Fitting an antibody to a helical face of an HU protein

The surface that this antibody Fv covers is one face of a helix, together with the start of the following strand, in an HU family DNA-binding protein from Pseudomonas. It runs from a basic end, past an exposed leucine and an acidic middle, to a pair of amide side chains.

The target sequence is MNKKELVSSVAKIANVEQKKARLVLDTLLECISTALVNGQKVTLVNFGTFESKQRAPRKGRNPRTGDIVHIPGVQGAKFTAGKGLKVTINS

The starting antibody is VH: QVQLVQSGAEVKKPGSSVKVSCKASGGTFSKYAVSWVRQAPGQGLEWMGGIEPDYDFTNYAQKFQGRVTITADESTSTAYMELSSLRSEDTAVYYCARNSGRLLHYGMAVWGQGTTVTVSS VL: QSVLTQPPSVSEAPRQRVTISCSGSSSIMGNGALNWYQQLPGKAPKLLIYYNKKRPSGVSDRFSGSKSGTSASLAISGLQSEDEADYYCAAFDYDLSEHVFGGGTQLTVL

Computed backbone of the complex, before any changes:
């Protein structure tokens, strides 16, 4: 299921126009993105938590040559399923 | 390269209306929100509102609600801002700006050259 | 009156570093992404910084942004005469559903 299919399902179930459902979904994703950029978590009760994770710079090795390589740190996004979602998946 | 070219300077009388155009060249017009920002002489920047053509959605700053109308014509890649019931304090440079994406939440990445509107009796 | 507060002016010598502050309420600074705009005399504004610290393509790495809590800064290193301009912080205010600009800071390079 991709974003277009999800939007279509939401629009049908909620009885709203496709354009409006797409606007709401895109705005929701932007709000989550902005919160993570600000170092905040987004917690959806009974569903899960979005948060930003910093990965530190480190040294590794090229497996072919054995040379040391520098692996730069990055910012990542993480989703952790909440209790309600885990229960639903396992029902 | 995206450029925004605005219509020319206008001199208006109090109580009248002005409509400023903003033509986008290059790129896909409907993929981007368009904002309107004004700057009175010697003053700072003031967001007036904008349009998200991809969503058929328009949002106006509270200060201008009821006096401003923002539209877009995708066939000509042109956005419009109309301000009615003009007063002398509406004398300003009016900018269109393309937001960096399809939502008005994004920053204003590309700016037109500005249109001077003078309101005088 | 602006809900984002900037000093009205700053000055610094060529090749030095200057910072421009921006502060506001938690509804703007805590929830919104902060942008910075440069406006050269007689010109349209130009986006320098978005998402608090990111630079658009073509913006020199002499410009950097930071934000912590309700305070933010634009830093300009290696000052040049071409940097003389007005600088505006801005954010989308989620309570008002509109972009809000600071009052602007006039930078002079002495």
């Amino acid at each position: 299921m991709n974003k277009k299919e999800l939007v279509s399902s939401v629009a049908k179930i909620a009885n709203v126009e496709q354009k409006k459902a797409r606007l709401v979904l895109d705005t929701l994703l932007e709000c989550i993105s902005t919160a993570l950029v600000n170092g905040q978590k987004v917690t959806l009760v009974n569903f899960g938590t979005f948060e930003s994770k910093q990965r530190a710079p480190r040294k590794g090795r090229n497996p072919r040559t054995g040379d040391i390589v520098h692996i730069p740190g990055v910012q990542g996004a993480k989703f952790t399923a909440g209790k309600g979602l885990k229960v639903t998946i396992n029902s | 390269q995206v450029q925004l070219v605005q219509s020319g300077a206008e001199v208006k009388k109090p109580g009248s209306s002005v409509k400023v155009s903003c033509k986008a060249s290059g790129g896909t017009f409907s993929k981007y929100a368009v904002s309107w920002v004004r700057q009175a002489p010697g003053q700072g920047l003031e967001w007036m509102g904008g349009i998200e053509p991809d969503y058929d959605f328009t949002n106006y700053a509270q200060k201008f609600q009821g006096r401003v109308t923002i539209t877009a014509d995708e066939s000509t890649s042109t956005a419009y801002m109309e301000l009615s019931s003009l007063r002398s304090e509406d004398t300003a440079v009016y900018y269109c700006a393309r937001n960096s994406g399809r939502l008005l939440h994004y920053g204003m990445a590309v700016w037109g050259q500005g249109t001077t509107v003078t309101v005088s009796s | 009156q602006s809900v984002l507060t900037q000093p009205p002016s700053v000055s610094e010598a060529p090749r030095q570093r200057v910072t421009i502050s921006c502060s506001g309420s938690s509804s703007i600074m805590g929830n919104g992404a902060l942008n910075w705009y440069q406006q050269l005399p007689g010109k349209a504004p130009k986006l320098l910084i978005y998402y608090n610290k990111k630079r658009p393509s073509g913006v020199s790495d002499r410009f950097s942004g930071s934000k912590s809590g309700t305070s933010a800064s634009l830093a300009i290193s290696g000052l040049q005469s071409e940097d003389e301009a007005d600088y505006y912080c801005a954010a989308f205010d989620y309570d008002l559903s509109e972009h809000v600009f600071g009052g602007g800071t006039q930078l002079t390079v002495l």

All structures and binding effects described here come from computation, not from measurement. Antibody residues carry H: for the heavy chain or L: for the light chain and are numbered sequentially along each; target residues have no prefix.

Initially, CDR-H2 covers R22, L23 and D26, CDR-H3 lies over D26 and E30, and the light chain reaches E30, V37, N38 and Q40. Each variant is made from and compared with the parent sequence, meaning the best design so far.

In H:F57Y/L:Y94K, the original phenylalanine rests on L23 and the original tyrosine grazes C31 and T34. Introducing the pair is predicted to lower binding. The complex cannot be modelled reliably, so no contacts explain the loss, and the parent sequence stays.

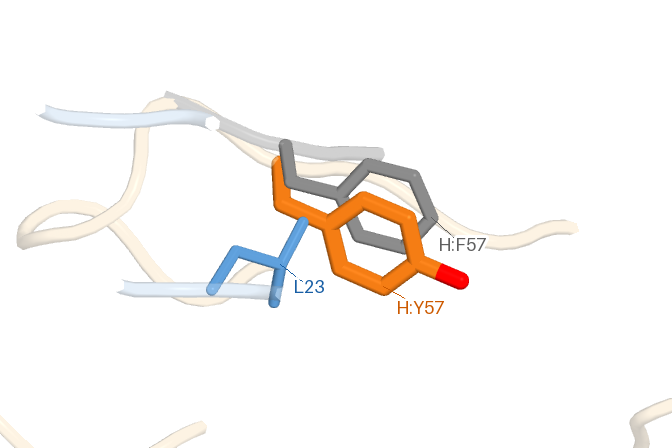
H:F57Y is shown beside L23, with the old side chain gray, the new one orange and the target residue blue. Each close-up shows one of several predicted models, with close polar atoms joined by dashes; the text counts only contacts that most of the models share.

H:D54T/L:A33Q replaces an aspartate that holds R22 by a salt bridge and a backbone hydrogen bond, and an alanine lightly touching T34 and N38. Following these mutations, the complex shows greatly impaired predicted binding. Again no dependable structure emerges, and neither mutation can be singled out.

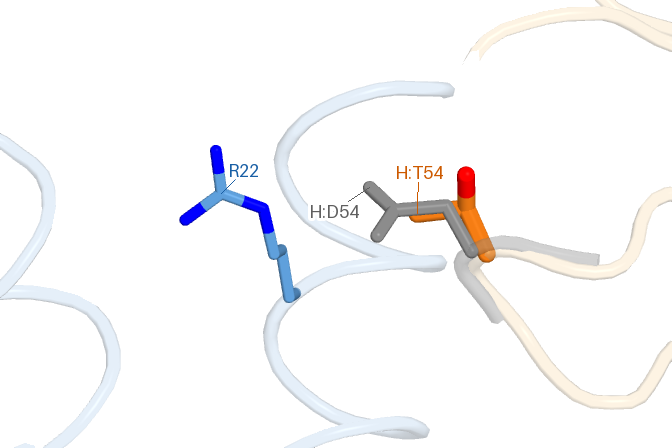
H:D54T is shown beside R22.

H:E52M/L:G32S changes a glutamate at the edge of L23 and a glycine whose backbone bonds to N38. This variant shows better computed binding and becomes the parent sequence. H:M52 packs against L23, L:S32 keeps the backbone bond, and H:D56 settles against K19, although H:Y106 loses its hydrogen bond to E30. Removing a charge beside a leucine plausibly helps, but the serine may also contribute.

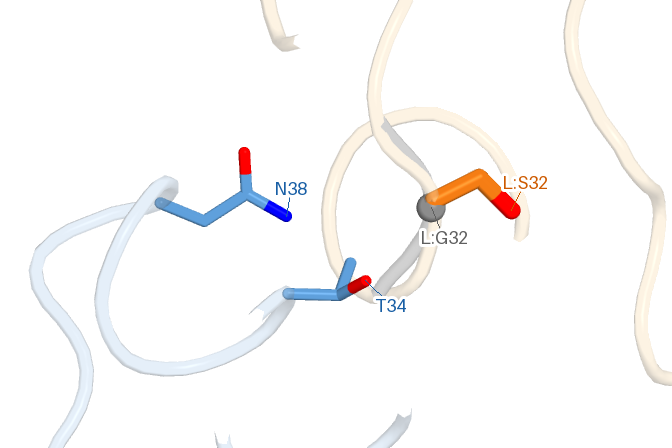
L:G32S is shown with T34 and N38.

H:D56S/H:L103E alters an aspartate salt-bridged to K19 and a leucine lying across D26 and E30. Per the model, the pair probably lowers affinity sharply. H:S56 holds K19 only by a hydrogen bond. H:E103 makes hydrogen bonds to T27 but brings its negative charge close to D26. That repulsion and the lost salt bridge may outweigh the new bonds.

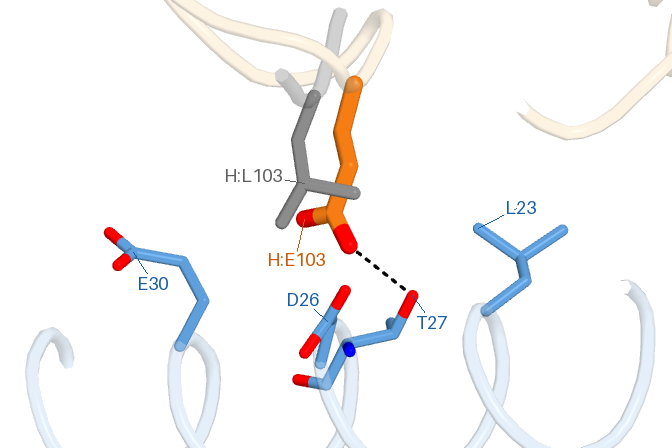
H:L103E is shown with L23, D26, T27 and E30.

H:F57M/H:L103A shortens the same leucine and exchanges the ring on L23 for a flexible chain. With these mutations, the modelled complex seems much more loosely bound. H:M57 still covers L23, but H:A103 no longer reaches D26 or E30. H:Y55 and H:Y106 also lose their packing on those acids, suggesting that the leucine supports its neighbours.

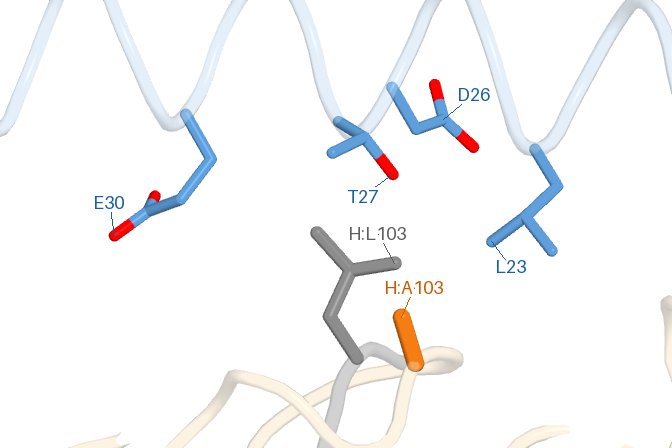
H:L103A is shown with L23, D26, T27 and E30.

H:Y55A/H:R102Y removes a tyrosine that lies against R22, L23 and D26 and hydrogen-bonds to D26, along with an arginine near the similarly charged R22. On balance, this is a predicted loss for binding. H:Y102 meets R22 and D26, but H:A55 only brushes K19, and H:D54 loses its backbone bond to R22. The new ring apparently cannot make up for the old one.

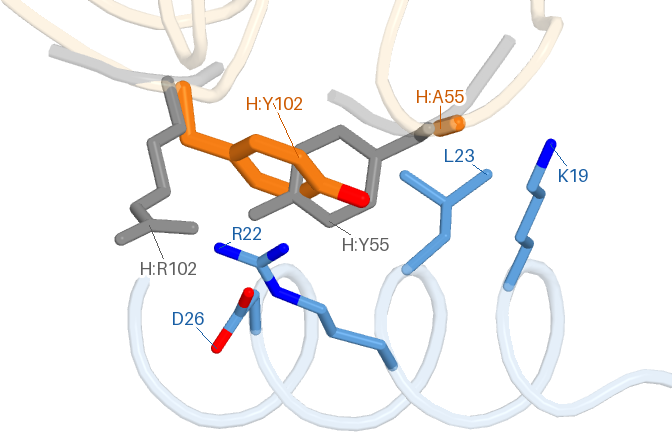
H:Y55A/H:R102Y is shown with K19, R22, L23 and D26.

H:Y55E/L:Y94H replaces that same heavy-chain tyrosine and a light-chain tyrosine skimming E30, C31 and T34. Introducing both is expected to lower binding greatly. The new residues make only glancing contacts, and H:D56 loses its hold on K19. Glutamate probably suits the site poorly, since it offers neither a broad ring nor a hydrogen-bond donor for D26.

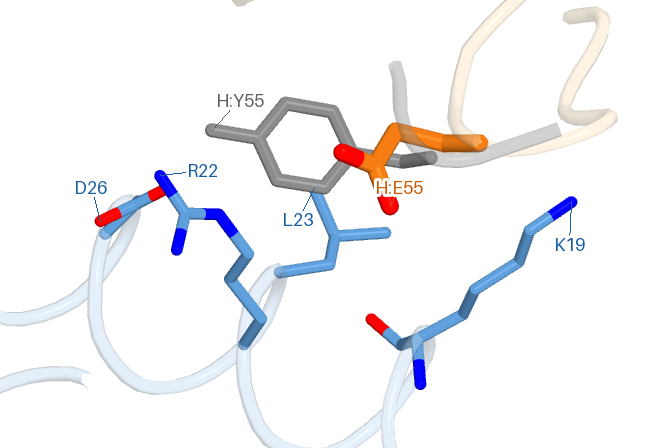
H:Y55E is shown with K19, R22, L23 and D26.

H:D54P/H:Y55F removes the carboxylate paired with R22 and the hydroxyl available to D26. Following this change, the complex shows impaired computed binding. H:P54 lies against K19, H:F57 picks up K20, and H:F55 has no lasting contact. The loop appears to sit differently, which could reflect either the rigid proline or the missing hydroxyl.

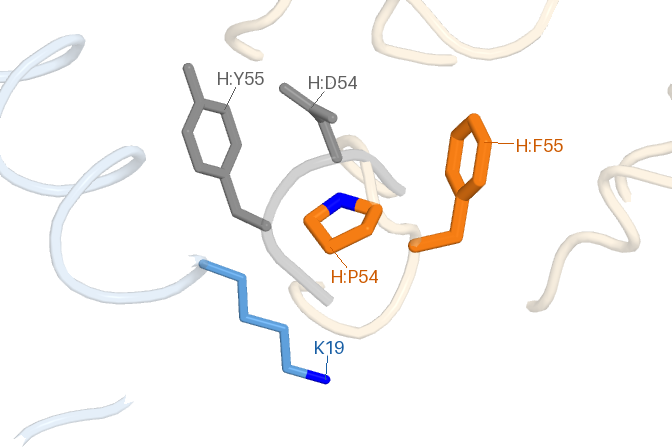
H:D54P/H:Y55F is shown near K19, with the old binder laid onto the new pose.

H:H105M/L:G30R changes a histidine that just reaches T27 and E30, and a glycine whose backbone bonds to N38 and Q40. The variant shows better predicted binding and is carried forward. H:M105 packs against E30, while L:R30 keeps both backbone bonds and adds packing on Q40. These long side chains may cover enough extra surface to offset the loss of contact between H:D56 and K19.

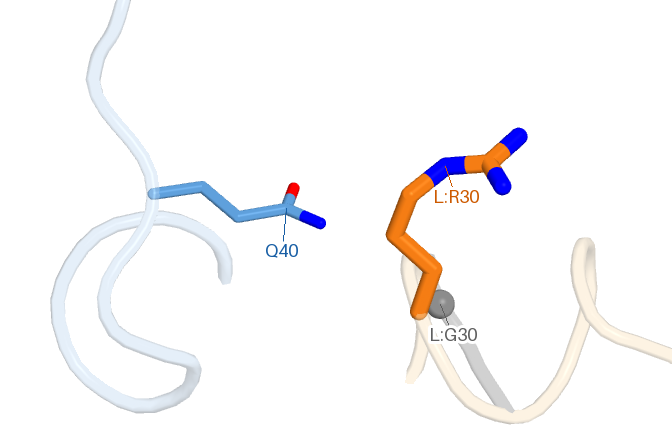
L:G30R is shown beside Q40.

H:F57Y/H:R102P adds a hydroxyl to the ring on L23 and removes the arginine near R22. Per the model, this probably does not alter affinity, and the parent sequence stays. H:Y57 still covers L23, and H:P102 makes no persistent contact. The tolerance of tyrosine here hints that L:Y94K caused the earlier loss, although the backgrounds differ.

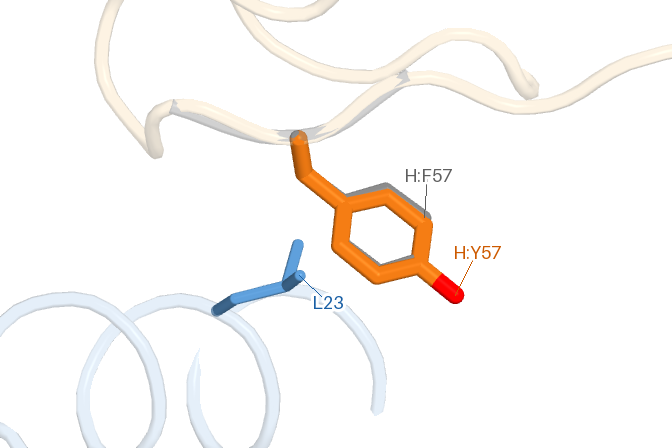
H:F57Y is shown beside L23.

L:Y51W/L:N52I replaces a tyrosine that hydrogen-bonds to E30 and rests on E30 and V37, and an asparagine bonded to N38. With this pair, the modelled complex seems more loosely bound. L:W51 spreads over E30, S33, T34 and V37, L:I52 meets V37, and H:Y106 regains its bond to E30. Both mutated positions lose their hydrogen bonds, however, and the wider packing apparently does not repay them.

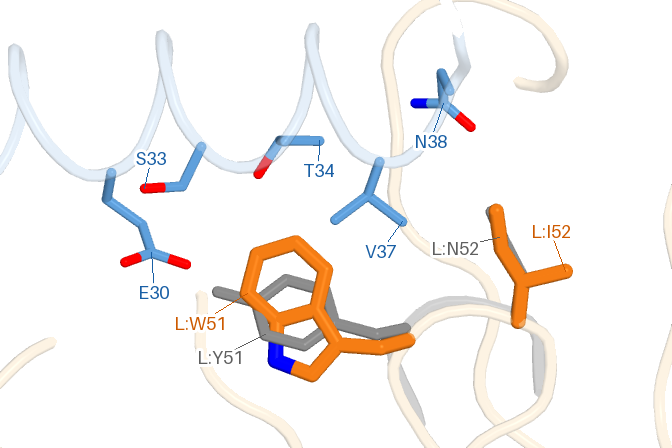
L:Y51W/L:N52I is shown with E30, S33, T34, V37 and N38.

H:M52A/H:S100Q trims the methionine on L23 and lengthens a serine that has no stable target contact. Taken together, these are a predicted gain for binding, and both enter the parent sequence. Neither new residue holds the target, and L:R30 loses its backbone bond to Q40, so the contacts do not explain the gain. The methionine's packing is evidently dispensable.

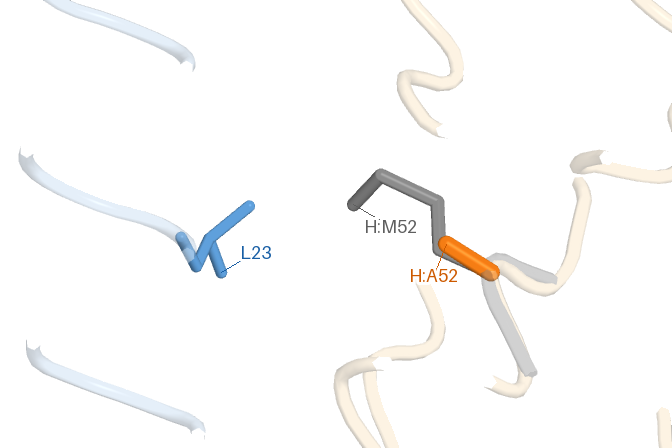
H:M52A is shown beside L23.

L:S32A/L:L34I alters a serine bonded through its backbone to N38 and a leucine with no regular target contact. Introducing them is predicted to leave binding intact, and they are not kept. L:A32 makes the same bond, as expected of a main-chain interaction, and L:I34 adds no contact.

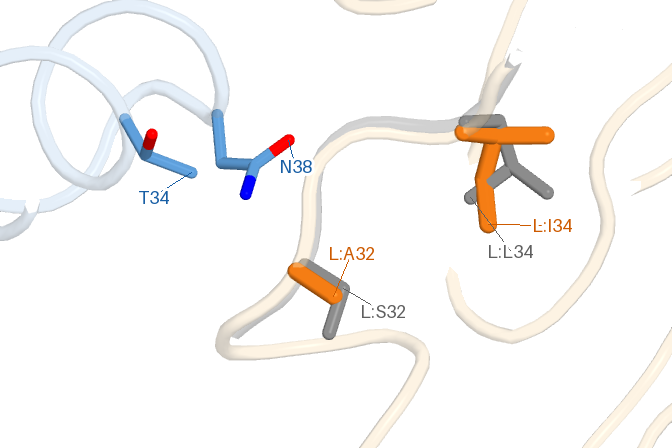
L:S32A/L:L34I is shown with T34 and N38.

H:D54Y/L:R30T exchanges the aspartate paired with R22 and the arginine resting on Q40. Following these mutations, the complex shows essentially unchanged computed binding, so the parent sequence stays. H:Y54 trades the salt bridge for packing on R22, and L:T30 gives up Q40. Their backbone bonds to R22 and N38 survive, which may explain the tolerance.

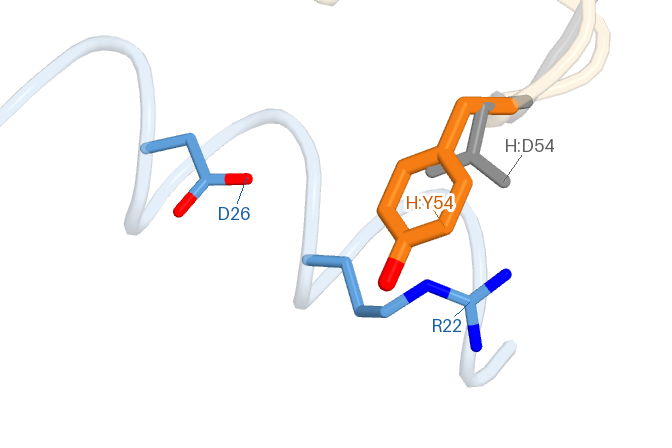
H:D54Y is shown with R22 and D26.

H:D54S/L:A33E changes that aspartate again, along with the alanine bordering T34 and N38. The variant shows poorer predicted binding. H:S54 retains only the backbone bond to R22. L:E33 forms a salt bridge with R64 but also sits near E30. Since the R22 salt bridge has just proved expendable, repulsion from E30 is the likelier cause.

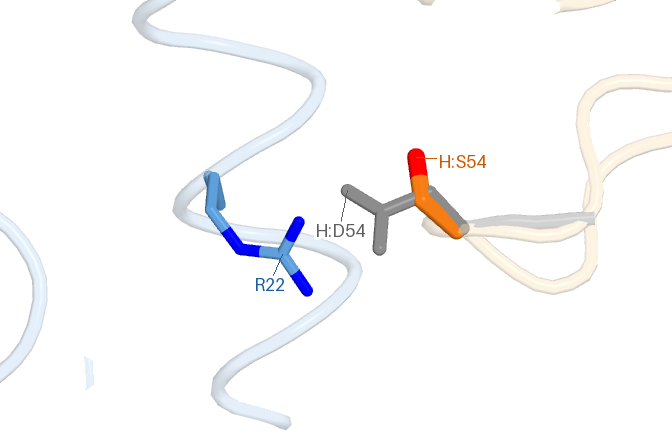
H:D54S is shown beside R22, with the old binder laid onto the new pose.

H:D54Q/L:N31R neutralizes the partner of R22 and replaces an asparagine in faint contact with T34 and N38. Per the model, affinity probably remains about the same, and the pair is not adopted. H:Q54 keeps the backbone bond, and L:R31 remains peripheral. H:R102 gains a salt bridge to D26 but approaches the positive K3, so gains and losses may cancel.

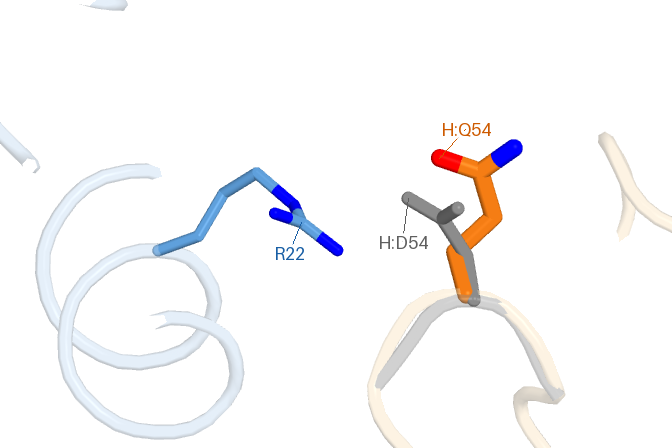
H:D54Q is shown beside R22.

H:Y55W/H:L103G enlarges the ring on R22, L23 and D26 and removes the side chain spanning D26 and E30. With these mutations, the modelled complex seems far more loosely bound. H:W55 reproduces the tyrosine's contacts, including the hydrogen bond, whereas H:G103 loses touch with the target and L:Y94 stops packing on C31. The missing leucine is the more plausible cause.

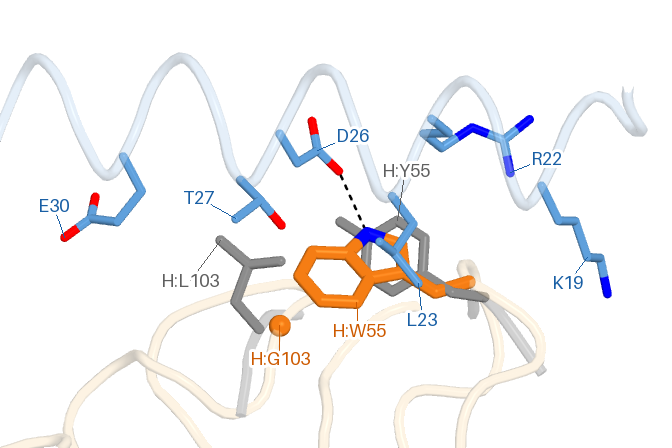
H:Y55W/H:L103G is shown with K19, R22, L23, D26, T27 and E30.

The best design overall carries H:E52A/H:S100Q/H:H105M/L:G30R/L:G32S. It is predicted to bind far better than the starting antibody, and its interface is modelled with confidence.

Its sequence is VH: QVQLVQSGAEVKKPGSSVKVSCKASGGTFSKYAVSWVRQAPGQGLEWMGGIAPDYDFTNYAQKFQGRVTITADESTSTAYMELSSLRSEDTAVYYCARNQGRLLMYGMAVWGQGTTVTVSS VL: QSVLTQPPSVSEAPRQRVTISCSGSSSIMRNSALNWYQQLPGKAPKLLIYYNKKRPSGVSDRFSGSKSGTSASLAISGLQSEDEADYYCAAFDYDLSEHVFGGGTQLTVL

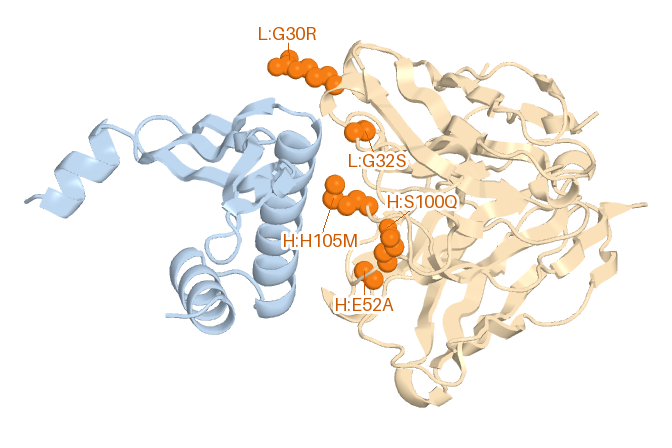
The whole final complex is shown with the target pale blue, the binder pale orange and the side chains that differ from the start as orange spheres.

Against this target, the predictions favor a core of tyrosine at H:55, covering R22 and L23 while bonding to D26, and leucine at H:103, spanning D26 and E30. Every variant that changes either fares worse, although each also carries a second mutation. Around this core they favor an aromatic ring at H:57 on L23, methionine at H:105 and tyrosine at H:106 against E30, and the hydrogen-bonding L:Y51 and L:N52 facing E30 and N38.

Positions H:54, L:30 and L:32 bond through the backbone and accept more than one side chain. The best design uses aspartate, arginine and serine there, with H:D56 pairing with K19 and L:Y94 resting on C31. It also has alanine at H:52 and glutamine at H:100, which help jointly for reasons the contacts do not reveal. The predictions argue against shrinking the core residues, trading the light chain's hydrogen bonds for bulk, enlarging L:A33, or placing new negative charge beside D26 and E30.